The target is a DUF6884 domain-containing protein.

Target sequence: MSTTQREVGLVSCVKSKHDEPTVPKDLYTSTYFAKMRAYAEQEHDDWWILSAKHGLLAPDGPPIAPYDETLSGARKARKREWADRVVDDLDDAGLLAEDVRLVVYAGRDYYEELLPLLSETPVAAVEIPTEGLQIGKTLAWYTDRIDV

Starting binder sequence: NVYYSEEFQKVYEKNKDLLAQFPKFEDVEEFDNSYLVVMLDKNGKKYALEFSKESGELLSKYRLR

The predicted pose of the binder on its target:
């Protein structure tokens, strides 16, 4: 058995999007998303998008239409329903295994109901590197750690 | 869209002397309690500026690579 664990990045979506169907990783147009994506691609060979509308979304999947759904400011019940779906999607993708470390690049609205559910799964760890940082500091955190 | 909202424009106007240093607007994202604005200065250097929605005050300024 290998002692090396798989690190899988999970990157939250943002509100700003292109106005036409676009490959998921390219759909989101904010500097904030660009930095999260750049860091996740630097650190992991495998990463997925946490989409408010689609749940777990493959970054290289078929083009998807822009959408307005967001968890920003959403009620707890909505966040729980979404988090339950994401866990199901992770299971379907084979990402809830004892050799997987999940690294979450997201703000509190996306991780707060997801994290408790993930803690009940077999994954080796769940990490949130920017947990507790304000948005401006989070952007700087990524910027300082992205290699040129 | 956020750029043209009355709420953001009030923040912009409150900070117009600061923002005069950044002639090129690139991006704004709205969060629960703040706006995150990406601007370029006159030399093309990129900055992230975060403003409080409640007070309109600058919360942070970071150079982006």
């Amino acid at each position: 058995m290998s002692t090396t664990q798989r690190e899988v990045g999970l990157v939250s979506c943002v509100k700003s999007k292109h106005d036409e169907p676009t490959v998921p990783k390219d759909l989101y147009t904010s500097t904030y998303f660009a930095k999260m994506r750049a860091y996740a691609e630097q650190e992991h060979d495998d990463w997925w998008i946490l989409s408010a509308k689609h749940g777990l979304l493959a970054p290289d999947g078929p083009p998807i239409a822009p959408y307005d759904e967001t968890l920003s400011g959403a009620r707890k019940a909505r966040k729980r329903e979404w988090a339950d779906r994401v866990v199901d999607d992770l299971d379907d993708a084979g990402l809830l295994a004892e050799d997987v470390r999940l690294v979450v690049y997201a703000g509190r609205d996306y991780y707060e109901e997801l994290l408790p559910l993930l803690s009940e799964t077999p994954v080796a760890a769940v990490e949130i590197p920017t947990e507790g940082l304000q948005i401006g500091k989070t952007l700087a955190w990524y910027t300082d750690r992205i290699d040129v | 869209n956020v750029y043209y909202s009355e709420e953001f424009q009030k923040v912009y106007e409150k900070n117009k002397d600061l923002l005069a240093q950044f002639p090129k607007f690139e991006d704004v994202e709205e969060f629960d309690n703040s706006y995150l604005v990406v601007m370029l200065d006159k030399n093309g250097k990129k900055y992230a500026l975060e403003f409080s929605k409640e007070s309109g005050e600058l919360l942070s300024k970071y150079r982006l690579r």

All structures described here are computer models, and every effect on binding is predicted from them rather than measured.

With Glu30Arg, the binder is predicted to hold the target less firmly than the starting design does. Glu30, on the binder's first strand, only grazes target Lys15, and the mutant cannot be reliably positioned. A positive side chain beside a lysine is plausibly repelled. The starting design remains the running best.

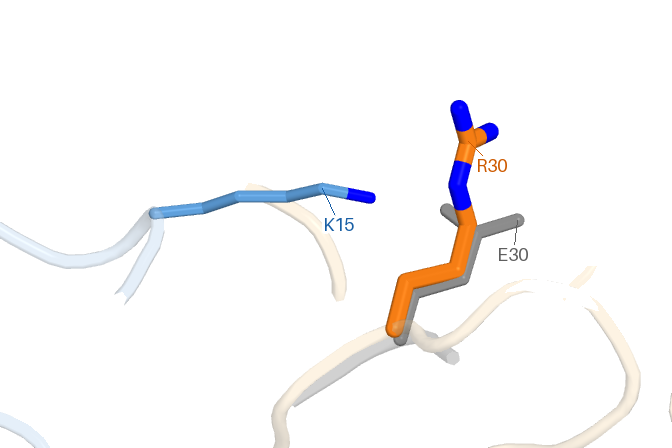
Glu30Arg near target Lys15, with the old side chain in gray, the new one in orange and the target in blue. Throughout, dashed lines are the polar contacts of just the one model drawn; the description keeps to bonds found in a majority of the models.

With the running best as the baseline, Glu30Gln keeps predicted affinity about level and is not retained. Glutamine skims target Lys15 as glutamate does, suggesting that the negative charge contributes little in this arrangement. Binder Glu29 meanwhile trades its hydrogen bonds to the target's Lys15 backbone and Ser16 for one to Ser30.

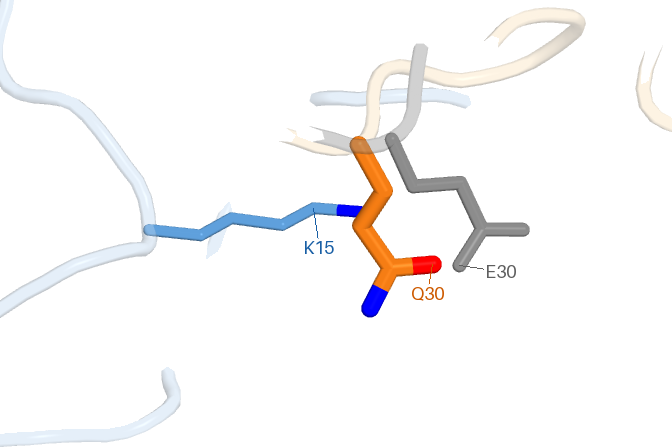
Glu30Gln beside target Lys15.

The computed affinity conferred by Glu29Leu trails that of the running best. Glu29, also on the binder's first strand, rests against Val14 in a target loop and hydrogen-bonds to that loop's Lys15 backbone and Ser16. The mutant has no dependable modelled placement, but leucine's inability to form side-chain hydrogen bonds is a likely cause.

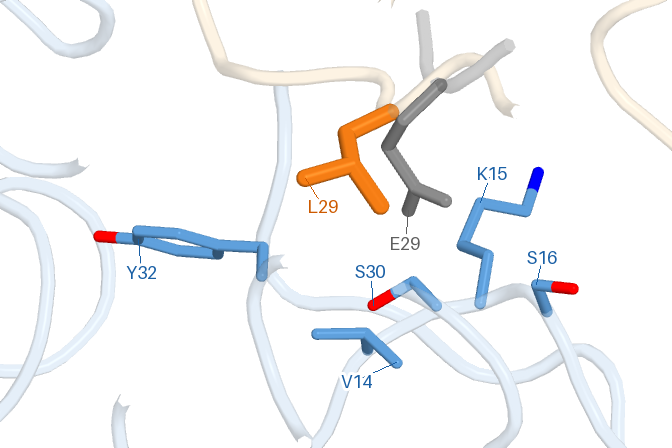
Glu29Leu with target Val14, Lys15, Ser16, Ser30 and Tyr32.

Leu36Val seems to diminish predicted affinity. From the binder's second strand, Leu36 lies against Ile135 and Leu139, a hydrophobic patch on a target helix. The mutant's contacts are uncertain, although the shorter, β-branched valine probably cannot reach far enough to cover this patch.

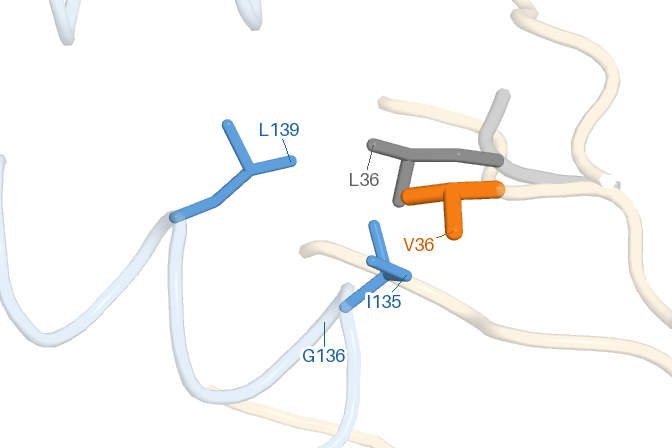
Leu36Val facing target Ile135, Gly136 and Leu139.

With Glu50Asp, the modelled binder holds the target more firmly. This third-strand residue keeps its hydrogen bond to the backbone of target Gly136 and now also fits against that glycine, so the shorter acid may allow a closer approach. Binder Tyr62 leaves Gly136, meets target Thr143 and hydrogen-bonds to Asp144, while binder Glu29 switches its hydrogen bonding from target Lys15 and Ser16 to Ser30. The mutant becomes the running best.

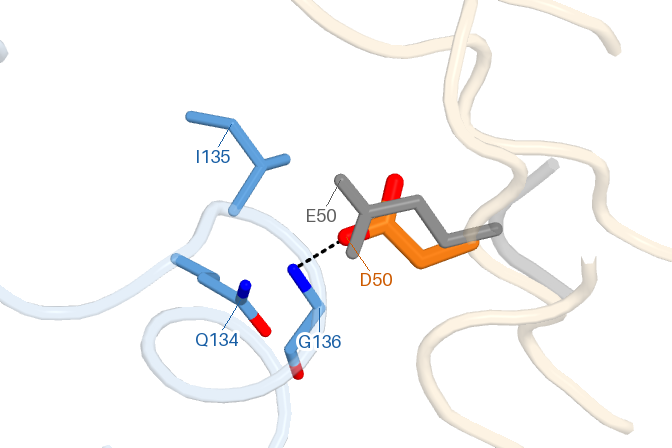
Glu50Asp beside target Gln134, Ile135 and Gly136.

Against this new baseline, Val38Ala lowers predicted affinity. Val38, on the binder's second strand, sits against target Thr31. No trustworthy arrangement emerges for the mutant, but removing two methyl groups presumably leaves too little side chain to maintain that contact.

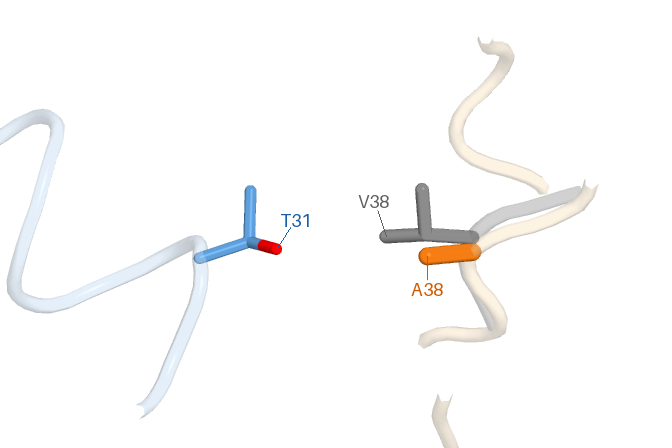
Val38Ala opposite target Thr31.

The expected affinity conferred by Glu29Leu, now in the Asp50 background, falls far below that of the running best. Here binder Glu29 touches target Val14 and hydrogen-bonds to Ser30, whereas the leucine mutant again lacks a reliable placement. Nonpolar bulk appears to be a poor replacement for a hydrogen-bond acceptor, even with a valine nearby.

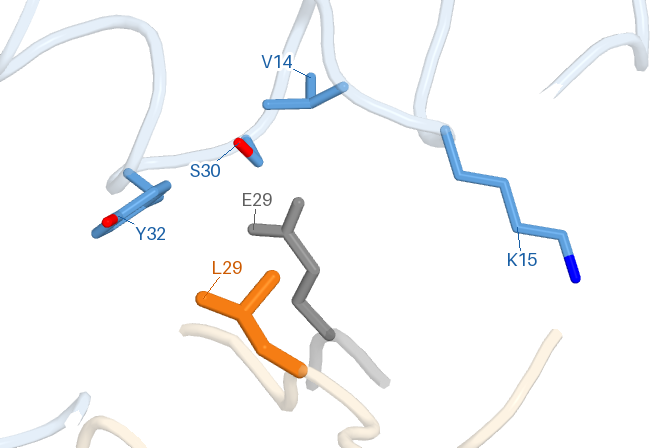
Glu29Leu with target Val14, Lys15, Ser30 and Tyr32.

Ser60Tyr seems to enhance computed affinity. The serine, on the binder's fourth strand, scarcely reaches target Gly136 and Lys137, while tyrosine lies against both and extends to Ala140. Its ring probably covers helix surface left accessible by the small glycine and alanine. The running best becomes Glu50Asp+Ser60Tyr.

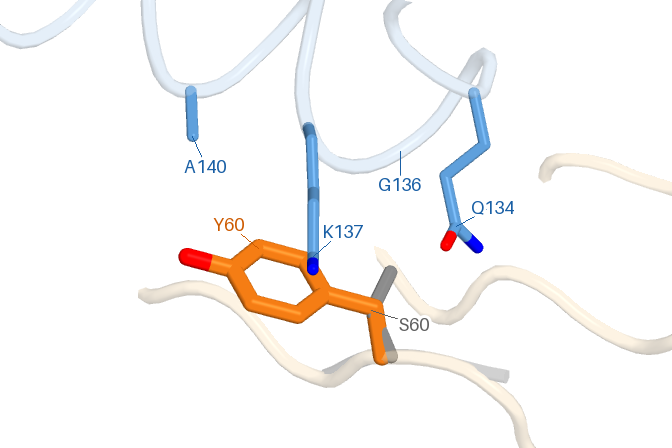
Ser60Tyr alongside target Gln134, Gly136, Lys137 and Ala140.

With Ala48Val, the binder is expected to hold the target less firmly. On the third strand, valine turns alanine's marginal contact with target Leu139 into a full one, but binder Leu36 and Leu64 both lose their packing against that residue. The added bulk appears to displace more useful contacts than it supplies.

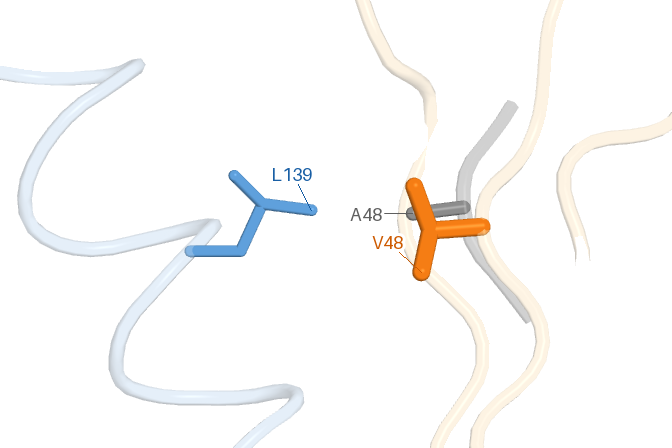
Ala48Val next to target Leu139.

Relative to the running best, Arg65Ser keeps predicted affinity near baseline and is not carried forward. The binder's C-terminal arginine leans on target Thr143, whereas serine finds no lasting partner. This contact at the end of the chain therefore seems dispensable.

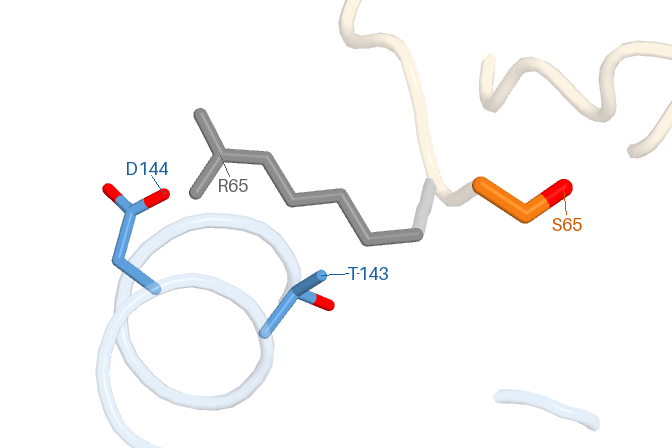
Arg65Ser near target Thr143 and Asp144.

The predicted affinity conferred by Glu29Asp far exceeds that of the running best. At this stage binder Glu29 only hydrogen-bonds to target Ser30. Aspartate keeps that bond, nestles against target Val14 and Ser30, and adds hydrogen bonds to the backbone of Lys15 and Ser16. One methylene fewer apparently places the carboxylate where it can engage both target loops at once.

Its neighbours also gain: binder Asp27 meets target Ser30 and adds a hydrogen bond to Thr31, and binder Glu30 settles against target Lys15. Binder Tyr60 and Tyr62 give up packing against target Ala140 and Asp144, respectively. Glu29Asp joins the running best.

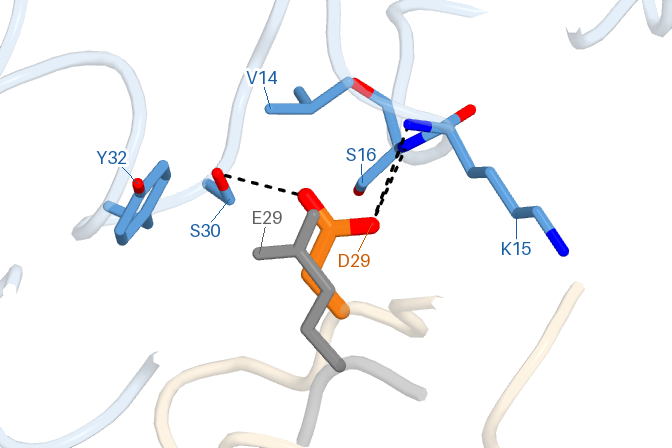
Glu29Asp among target Val14, Lys15, Ser16, Ser30 and Tyr32.

Asp29His seems to diminish modelled affinity sharply. Where aspartate links the target's Val14–Ser16 loop to Ser30, the histidine mutant cannot be placed with any certainty. A bulkier, largely neutral ring is unlikely to reproduce the hydrogen bonds that a compact carboxylate accepts from backbone amides.

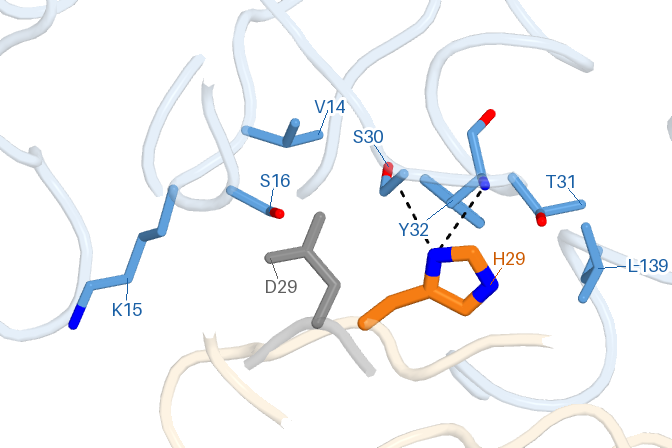
Asp29His with surrounding target residues, including Val14, Lys15, Ser16 and Ser30.

With the Asp29-containing running best as the baseline, Glu30Arg greatly lowers predicted affinity. Binder Glu30 now lies against target Lys15 and forms a salt bridge with it, and arginine replaces this pairing with adjacent positive charges. That may explain why the penalty is larger than in the starting design, where the contact is slight and neutral glutamine is tolerated.

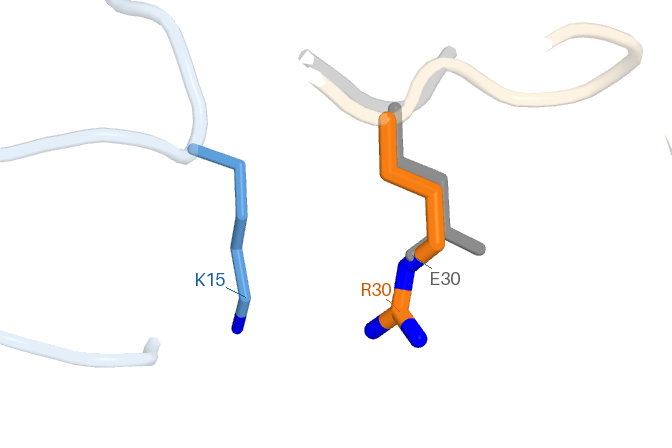
Glu30Arg beside target Lys15.

The computed affinity conferred by Asp27Ser trails that of the running best by a wide margin. First-strand Asp27 contacts target Ser30 and hydrogen-bonds to both the backbone and side chain of Thr31, which serine hardly reaches. Binder Asp29 also loses its hold on target Val14 and the Lys15 and Ser16 backbone, suggesting that Asp27 helps position its fellow aspartate. Renewed packing of binder Tyr60 and Tyr62 against target Ala140 and Asp144 does not compensate.

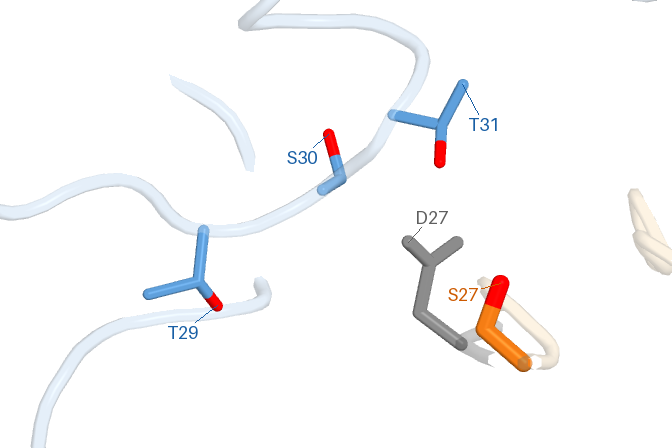
Asp27Ser with target Thr29, Ser30 and Thr31.

Val38Thr seems to reduce predicted affinity. Threonine resembles valine in shape but exchanges packing against target Thr31 for a hydrogen bond, and binder Asp29 loses its bond to the target's Ser16 backbone. The new bond may not repay the cost of taking a hydroxyl out of water. Together with the alanine result, this suggests that both size and nonpolar character matter here.

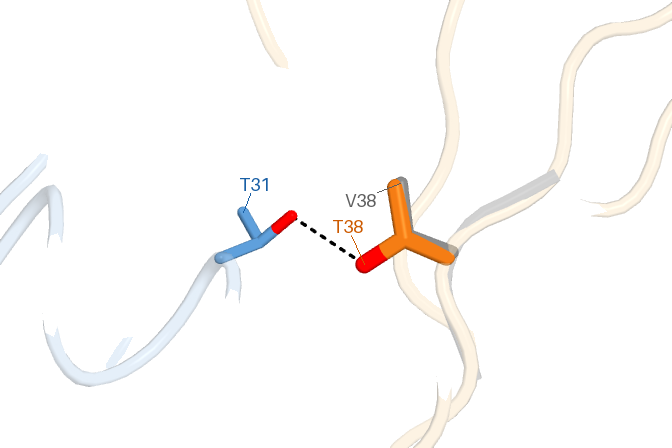
Val38Thr opposite target Thr31.

With Phe31Met, the binder is predicted to hold the target much less firmly. Both side chains reach from the first strand to target Tyr32 and Ile135, so their direct partners do not explain the difference. Elsewhere, binder Asp27 loses packing against target Ser30, and binder Asp29 releases target Val14 and the Lys15 backbone while bonding to the Tyr32 backbone. Binder Leu64 gains contact with target Ala140. The rigid ring may align the strand in a way that flexible methionine cannot.

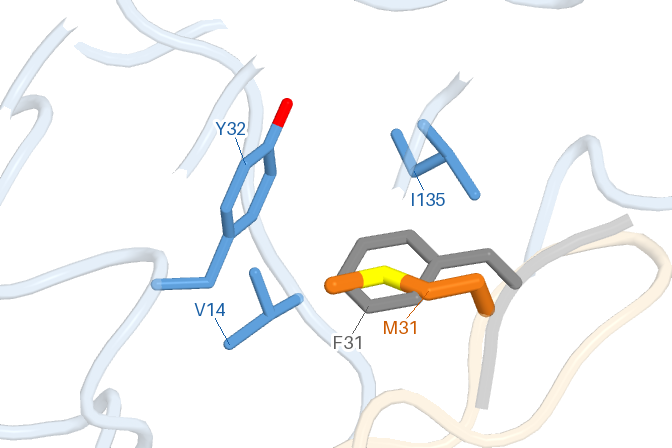
Phe31Met with target Val14, Tyr32 and Ile135.

The best design overall is Glu29Asp+Glu50Asp+Ser60Tyr. Its interface is modelled with confidence, and its predicted affinity is far above that of the starting binder.

Final binder sequence: NVYYSEEFQKVYEKNKDLLAQFPKFEDVDEFDNSYLVVMLDKNGKKYALDFSKESGELLYKYRLR

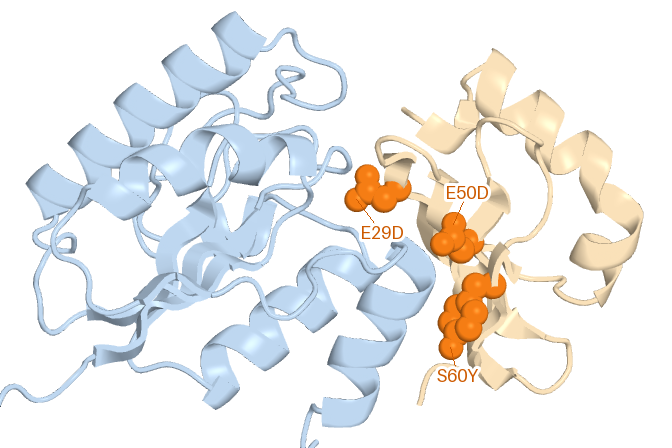
The final complex, with the target in pale blue, the binder in pale orange and the side chains of Asp29, Asp50 and Tyr60 as orange spheres.

For this target, the predictions favor a binder with an acidic first strand: Asp27 bonding to target Thr31, a short carboxylate at position 29 linking target Ser30 to the Lys15 and Ser16 backbone, and Glu30 pairing with target Lys15. Beside it they favor closely fitted nonpolar side chains, with aromatic Phe31 against target Tyr32 and Ile135, Leu36 reaching target Ile135 and Leu139, and Val38 against target Thr31. Around target Gly136, they prefer a short acid at binder position 50 and an aromatic ring at 60, while position 65 appears to matter little.

The changes they disfavor in the binder are a positive charge at 30, loss of the carboxylate at 27 or 29, a flexible chain in place of the ring at 31, smaller side chains at 36 or 38, a hydroxyl at 38, and extra bulk at 48. An added contact is not enough to improve predicted binding, particularly when it unsettles those its neighbours already make.